# A nanobody against an Archangiaceae DUSAM domain-containing protein

Target, a DUSAM domain-containing protein from Archangiaceae or one domain of it: MNEPHDWDKVLGLYARLERNEAIEPNADVHALCRRVARDVAISDDDAERALLTTQGTETLVREMRRRIFEGSRRLSRAFAESDRRKKSGDVAGAREVLEGVLAVEIVPLYRQHATTMLDYVDDPED

Starting nanobody: DVQLVESGGGLVQPGGSLRLSCAYSGSDLSIIVWDWYRQAPGKERELVAGIGDADSFFADSTNYADSVKGRFTISRDSAKNTVYLQMNSLKPEDTAVYYCNADVSYWFMFFEYWGQGTQVTVSS

Here is the predicted structure of the unmutated complex.
Amino acid sequence: MNEPHDWDKVLGLYARLERNEAIEPNADVHALCRRVARDVAISDDDAERALLTTQGTETLVREMRRRIFEGSRRLSRAFAESDRRKKSGDVAGAREVLEGVLAVEIVPLYRQHATTMLDYVDDPED
Amino acid sequence: DVQLVESGGGLVQPGGSLRLSCAYSGSDLSIIVWDWYRQAPGKERELVAGIGDADSFFADSTNYADSVKGRFTISRDSAKNTVYLQMNSLKPEDTAVYYCNADVSYWFMFFEYWGQGTQVTVSS
């Protein structure tokens, strides 16, 4: 049995905000927010400051969602474009696309996947 | 590409009922959150109802805009990747294009999808 991923839970909090439901400030919500803030490269100091108020908590949840969805879109587009360039014989261009992700991406998980793909970009087999 | 597909819209008299469906097919995506939005002519898109997927931590409950409470019911069939909106006691003010929206996950990536919309017209 898989436990819900912390990021899925933050998306649930975000959905409640978009539905004008209050996020009840409790220890479980704050612990979740601290964990996910770290996952998306928000400093502990910034996370703690945000969690001092209801509005700060809501802002934090929206920012965490933004980083997750923007990172997902950025990575997905880069993988597709890098693959297209590699298949057309433009290995240097395929590498450049993946390096472009690392130039702007701060979320560790998405940086890790971009780096992994870079390790394979020179592989001659598609 | 696989997309969200709404159905069930149409023309109905005031006081009537419609049931909208939205399905996501042909994919191994995990759906986390479903929402129905609507947009009447000349107005901004507004949230109508939302429901969390069974695996979501905080989104197992339903939510409704005040203007539809007691008249509309959102539900889902997770086995079919389908969400429904049962609309009863329809009023002319409910006339709008209704959109399905979903937050989904695929591996470590997260995406938002919108349907194309289905027209609901409530008129005598």

The site was largely helical. Near the target's N-terminus, Arg19 met the binder's Trp34, Asp35, Leu47 and Asn63, while CDR2 lay along target Lys9 to Arg16. CDR3 covered a patch including target Trp7, Leu11, Phe69, Ser72 and Tyr110, and its Asp103 and Glu112 paired with target Arg65.

All structures and binding outcomes here are predictions, with no affinity measurements behind them. Numbering runs sequentially along each chain rather than following an antibody scheme. Each variant was compared with the parent sequence, the best design up to that point.

## 1. F108L

F108L, in CDR3, decreased predicted affinity. The phenylalanine had rested against target Leu75, Leu109, Tyr110 and His113. Leucine kept the backbone hydrogen bond to Tyr110, still touched Leu109 and reached His5, but gave up the remaining packing. Although binder Met109 picked up target Leu75, this patch probably needed the broader ring.

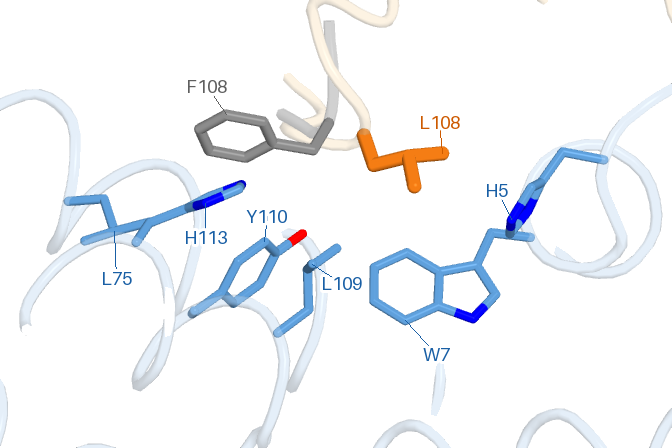
F108L near target Leu75, Leu109, Tyr110 and His113, with the old side chain gray, the new one orange and target residues blue. Dashes in these pictures mark polar contacts in a single prediction; some don't hold up in repeat predictions, and the text doesn't count them.

## 2. G50R/I51L/F57Y/F58S

With G50R/I51L/F57Y/F58S in CDR2, the modelled interaction became far weaker, and no reliable complex emerged. In the parent sequence, Gly50 and Ile51 grazed target Arg19, Phe57 lay against Lys9, and Phe58 covered Gly12, Leu13 and Arg16. Placing a positive charge near Arg19 or removing the ring at 58 could each have hurt, but their effects could not be separated.

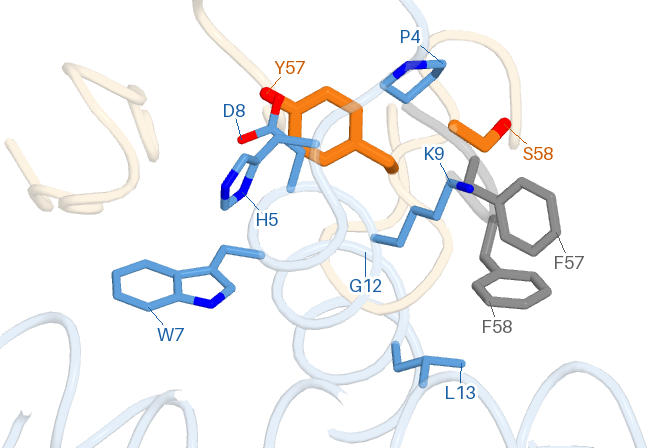
F58S and F57Y laid onto the earlier pose, near target Lys9, Gly12 and Leu13.

## 3. G50I

G50I was expected to be a weaker binder. Isoleucine made real contact with target Arg19, which glycine had only brushed. However, binder Asp35 lost its salt bridge to that arginine, and binder Ile32 and Val33 came away from target Asp8 and Ala15. The branched side chain seems to have crowded an arrangement that already fitted.

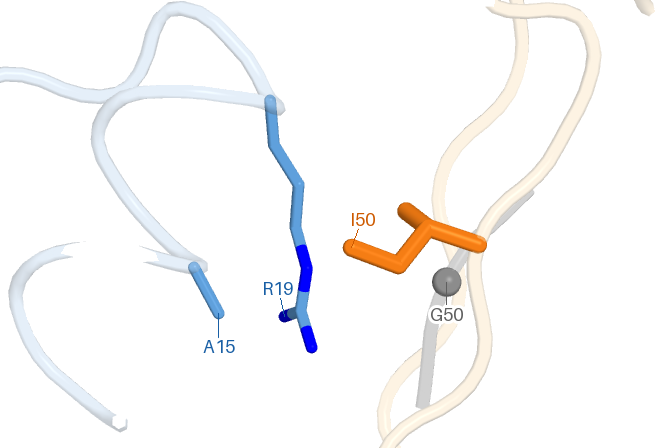
G50I beside target Ala15 and Arg19.

## 4. M109L

M109L, in CDR3, increased predicted affinity and became the parent sequence. Methionine had touched target Ser72 and Ser76, whereas leucine touched only Ser72, so the contacts do not explain the gain. Leucine has fewer rotatable bonds and may have cost less to order against the helix.

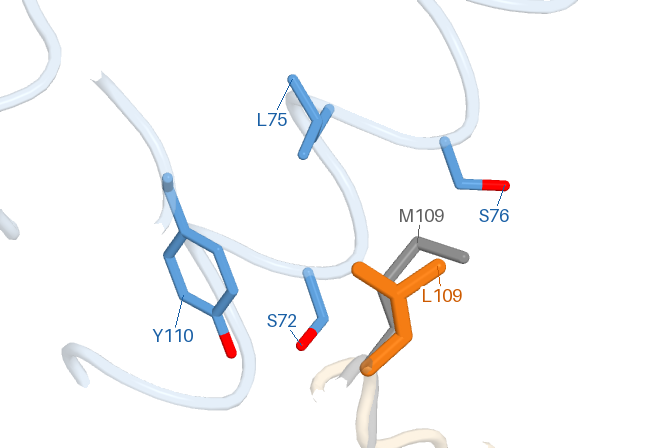
M109L near target Ser72, Leu75, Ser76 and Tyr110.

## 5. G50Y

The modelled interaction got weaker with G50Y. Where glycine had contributed almost nothing, tyrosine leaned on target Arg19 and hydrogen-bonded to Glu21. Framework Asn63 of the binder, however, lost its packing against those same residues. The ring apparently displaced existing contacts in making its own.

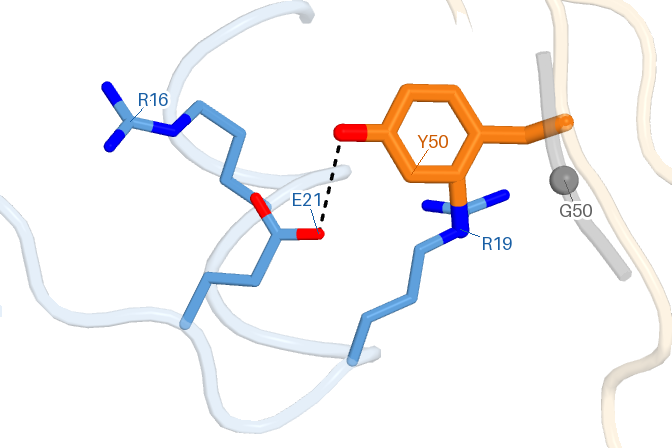
G50Y with target Arg16, Arg19 and Glu21.

## 6. F110L

F110L, in CDR3, sharply decreased predicted affinity and left the binder without a dependable placement. Phe110 had nestled among target Trp7, Leu11, Ile68 and Phe69, with its backbone hydrogen-bonded to Ser72. Leucine is also hydrophobic, so the loss suggests that the size and flat shape of the ring mattered for bridging these helices.

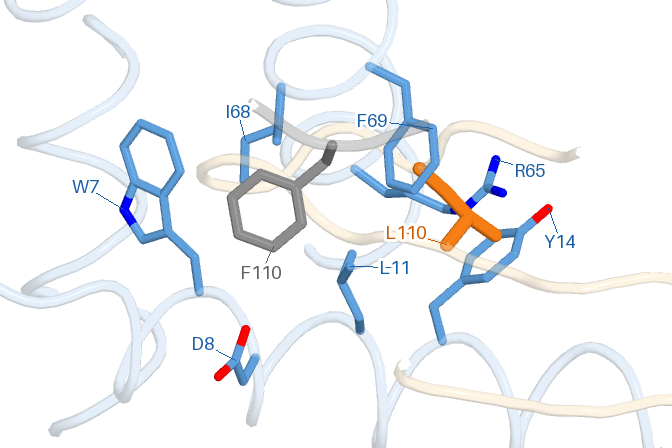
F110L laid onto the earlier pose, among target Trp7, Leu11, Ile68 and Phe69.

## 7. D103N/F108M/L109I/F111Y

The CDR3 variant D103N/F108M/L109I/F111Y was expected to be a much weaker binder, and its position on the target was uncertain. Asparagine removed the charge that had paired Asp103 with target Arg65, and methionine replaced the ring lying against target Leu109, Tyr110 and His113. The other changes altered side chains facing target Ser72 and Ser76. No single change could be blamed.

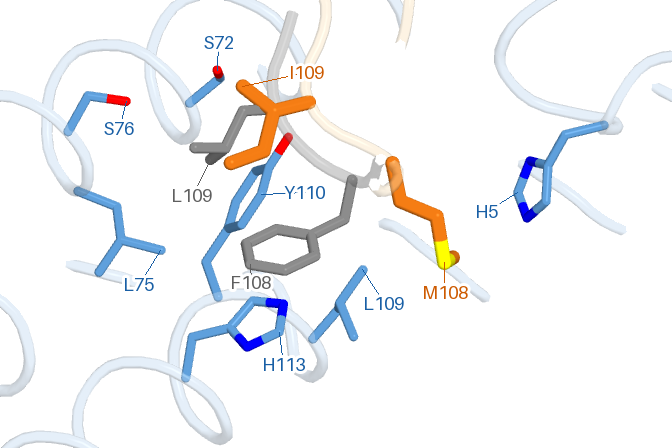
F108M and L109I near target Ser72, Ser76, Leu109, Tyr110 and His113.

## 8. G52M/F58S/F108M/F110L

Predicted affinity fell steeply with G52M/F58S/F108M/F110L, again without a trustworthy model of the complex. This variant added bulk near target Arg19, removed the ring against target Leu13 and Arg16, and replaced the CDR3 rings at 108 and 110. F110L had been very damaging alone and may have been enough here, leaving the other effects unknown.

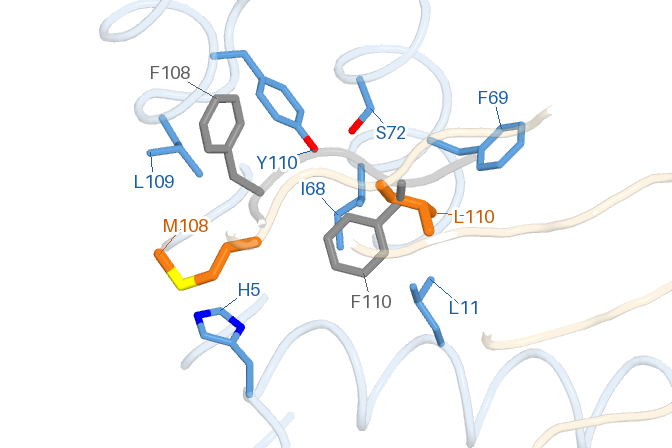
F110L and F108M near target Leu11, Ile68, Phe69, Leu109 and Tyr110.

## 9. G50K

G50K made the modelled interaction far weaker, and no convincing binding mode was found. Glycine had sat at the edge of target Arg19. A lysine there could have repelled the arginine or competed for binder Asp35. Since uncharged replacements also did worse, charge probably compounded a shortage of space.

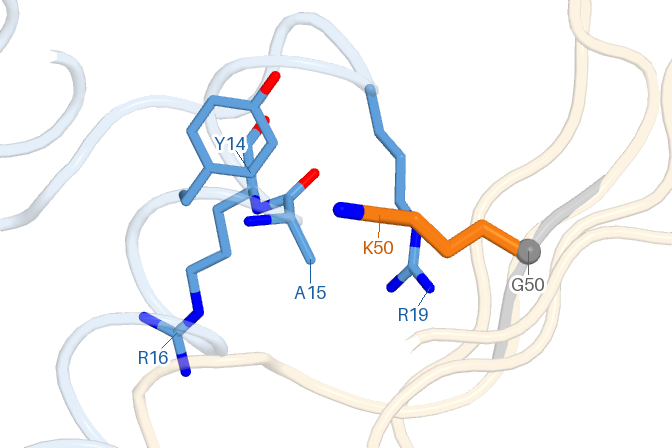
G50K laid onto the earlier pose, near target Ala15, Arg16 and Arg19.

## 10. G52N

G52N, in CDR2, was expected to be a stronger binder and was carried forward. Glycine had scarcely reached target Arg19, but asparagine hydrogen-bonded to it. Binder Phe57 also gained contact with target Asp28, and binder Leu109 with target Leu75. A compact, neutral amide plausibly gave the arginine another partner without crowding it.

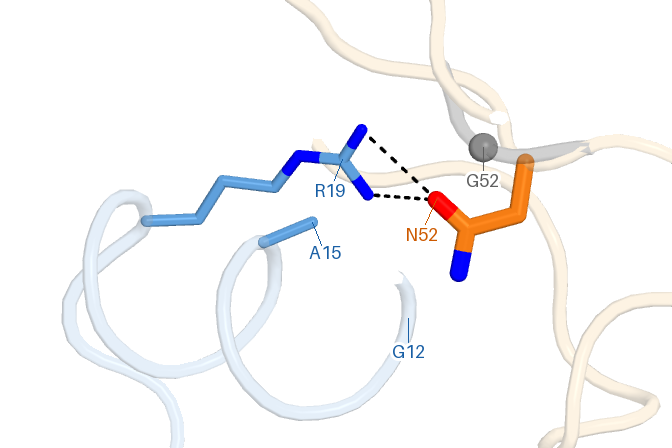
G52N beside target Gly12, Ala15 and Arg19.

## 11. F108L

On the updated parent sequence, F108L again decreased predicted affinity. Of the ring's partners, target Leu75, Leu109, Tyr110 and His113, leucine retained only Leu109, and this time the backbone hydrogen bond to Tyr110 went too. Binder Leu109 moved into contact with target Tyr110, apparently without making up the difference. Both backgrounds thus favored phenylalanine.

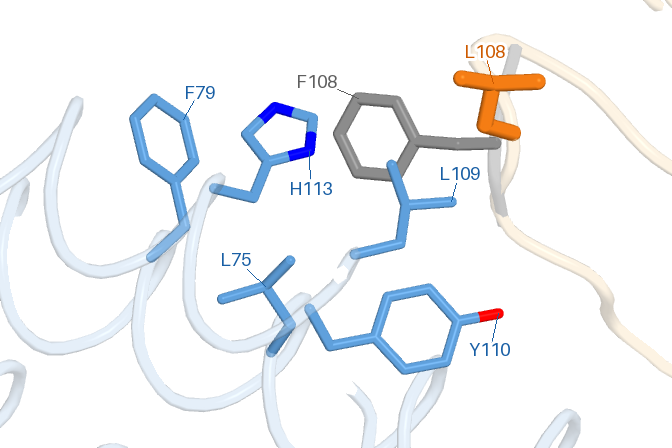
F108L near target Leu75, Phe79, Leu109, Tyr110 and His113.

## 12. I32L/S56T/F58Y/F110Y

I32L/S56T/F58Y/F110Y strengthened the modelled interaction and became the parent sequence. In CDR1, Leu32 kept isoleucine's contacts with target Asp8 and Leu11. In CDR2, Thr56 settled against target Gly12, where serine had had no steady partner. Both new tyrosines preserved the packing of the phenylalanines and added hydrogen bonds: binder Tyr58 to the backbone of target Glu24, and binder Tyr110 to target Asp8.

Binder Val33 also reached target Leu11, and binder Phe57 formed a backbone-to-backbone hydrogen bond with target Lys9, while binder Leu109 let go of target Leu75. Keeping the rings while adding hydroxyls is an attractive explanation, but the gain belongs to the set as a whole.

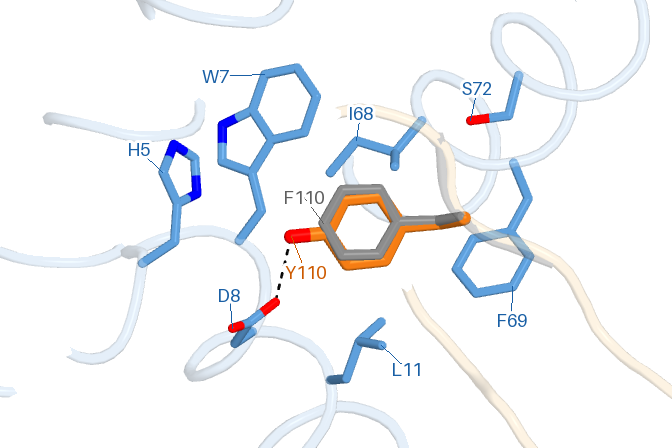
F110Y among target Trp7, Asp8, Leu11, Ile68, Phe69 and Ser72.

## 13. T56F

T56F lowered predicted affinity. Threonine had fitted against target Gly12, whereas phenylalanine lay across Pro4, Asp8 and Lys9. Binder Phe57 lost its backbone bond to Lys9, and binder Asp55 and Val33 lost contact with target Pro4 and Leu11. Although binder Glu112 regained a salt bridge with target Arg65, the bulky ring probably disturbed the close fit of CDR2.

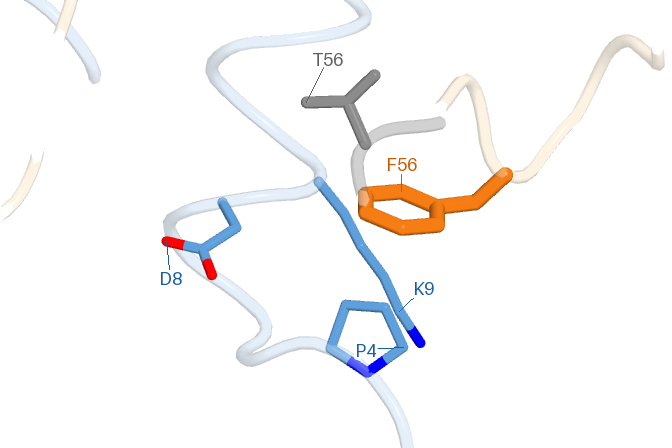
T56F with the old binder laid onto the new pose, near target Pro4, Asp8 and Lys9.

## 14. I51V

I51V left predicted affinity about the same, and the parent sequence was kept. Ile51 had hydrogen-bonded to target Arg19 through its backbone. Valine only skimmed the arginine, and binder Asp55 slipped off target Pro4. Those contacts appear to have counted for little, or to have been offset in ways the contacts do not reveal.

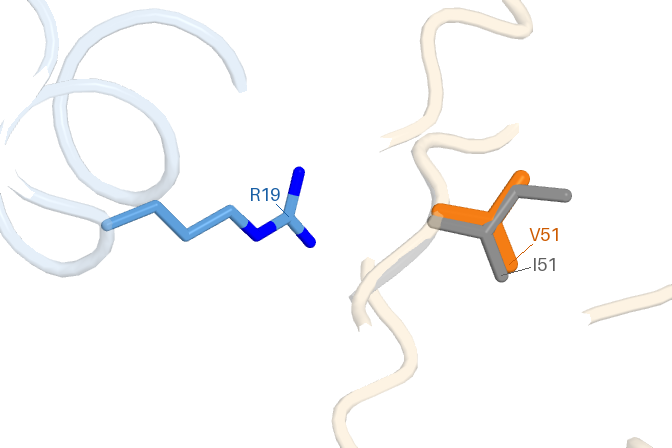
I51V beside target Arg19.

## 15. G50P

G50P was expected to be a far weaker binder. Proline pressed on target Arg19 more than glycine had, but binder Trp34 lost its backbone hydrogen bond to it, and binder Leu32 and Val33 left target Leu11. New bonds from binder Asn52 to the target Gly12 backbone and from binder Asp55 to target Arg16 did not compensate. Proline probably added backbone strain to the crowding suspected for other replacements here.

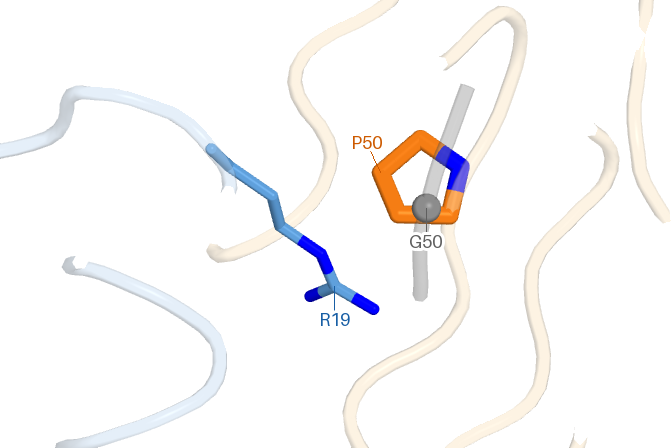
G50P beside target Arg19.

## 16. I51L

The modelled interaction weakened with I51L. Leucine kept the backbone hydrogen bond to target Arg19, but neighboring binder Asn52 switched from Arg19 to the target Gly12 backbone. Binder Asp55 traded target Pro4 for a salt bridge with Arg16, binder Thr56 reached Pro4, and binder Val33 lost target Leu11. Because valine was tolerated, the beta branching it shares with isoleucine may help hold CDR2 in shape.

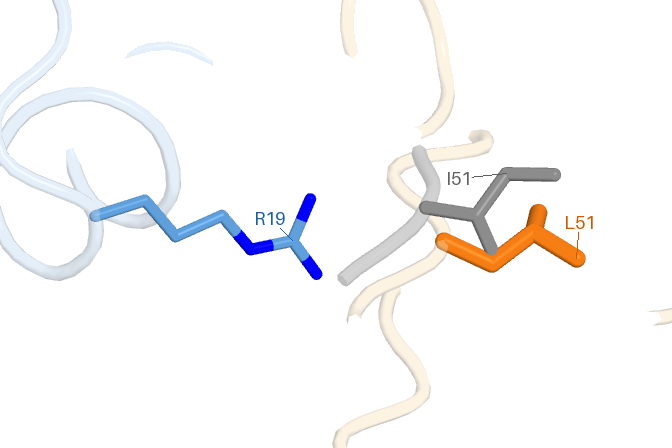
I51L beside target Arg19.

## What the target wants from a binder

The best design was variant 12, carrying I32L/G52N/S56T/F58Y/M109L/F110Y. It had a confidently modelled interface and was predicted to bind far more strongly than the starting nanobody.

Final sequence: DVQLVESGGGLVQPGGSLRLSCAYSGSDLSILVWDWYRQAPGKERELVAGINDADTFYADSTNYADSVKGRFTISRDSAKNTVYLQMNSLKPEDTAVYYCNADVSYWFLYFEYWGQGTQVTVSS

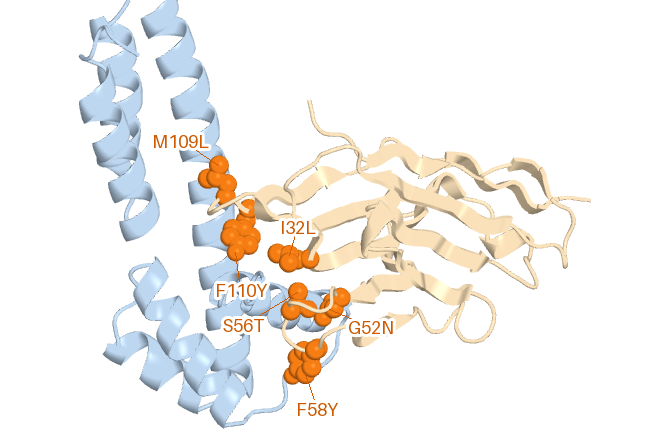
The final complex, with the target pale blue, the binder pale orange and side chains that differ from the start as orange spheres.

The predictions favor aromatic anchors in CDR3: a ring at binder 110 among target Trp7, Leu11, Ile68 and Phe69, and phenylalanine at 108 against target Leu75, Leu109, Tyr110 and His113. Between those anchors, leucine was preferred to methionine at 109. Binder Asp103 paired with target Arg65 and Phe111 covered target Ser72 and Ser76, though neither was tested alone.

Around target Arg19, they favor the binder's Asp35 salt bridge and Trp34 backbone bond left intact, with asparagine at 52, isoleucine or valine at 51, and glycine at 50. Along the same helix, the best design used hydrophobic residues at binder 32 and 33, a small threonine at 56, and rings at 57 and 58. Tyrosines at binder 58 and 110 reached polar partners, although their individual benefit remains unresolved.

The predictions argue against replacing Gly50, putting leucine at 51, 108 or 110, or adding a large ring at 56. New contacts repeatedly failed to raise predicted affinity when they came at the expense of existing ones around target Arg19 and its helix.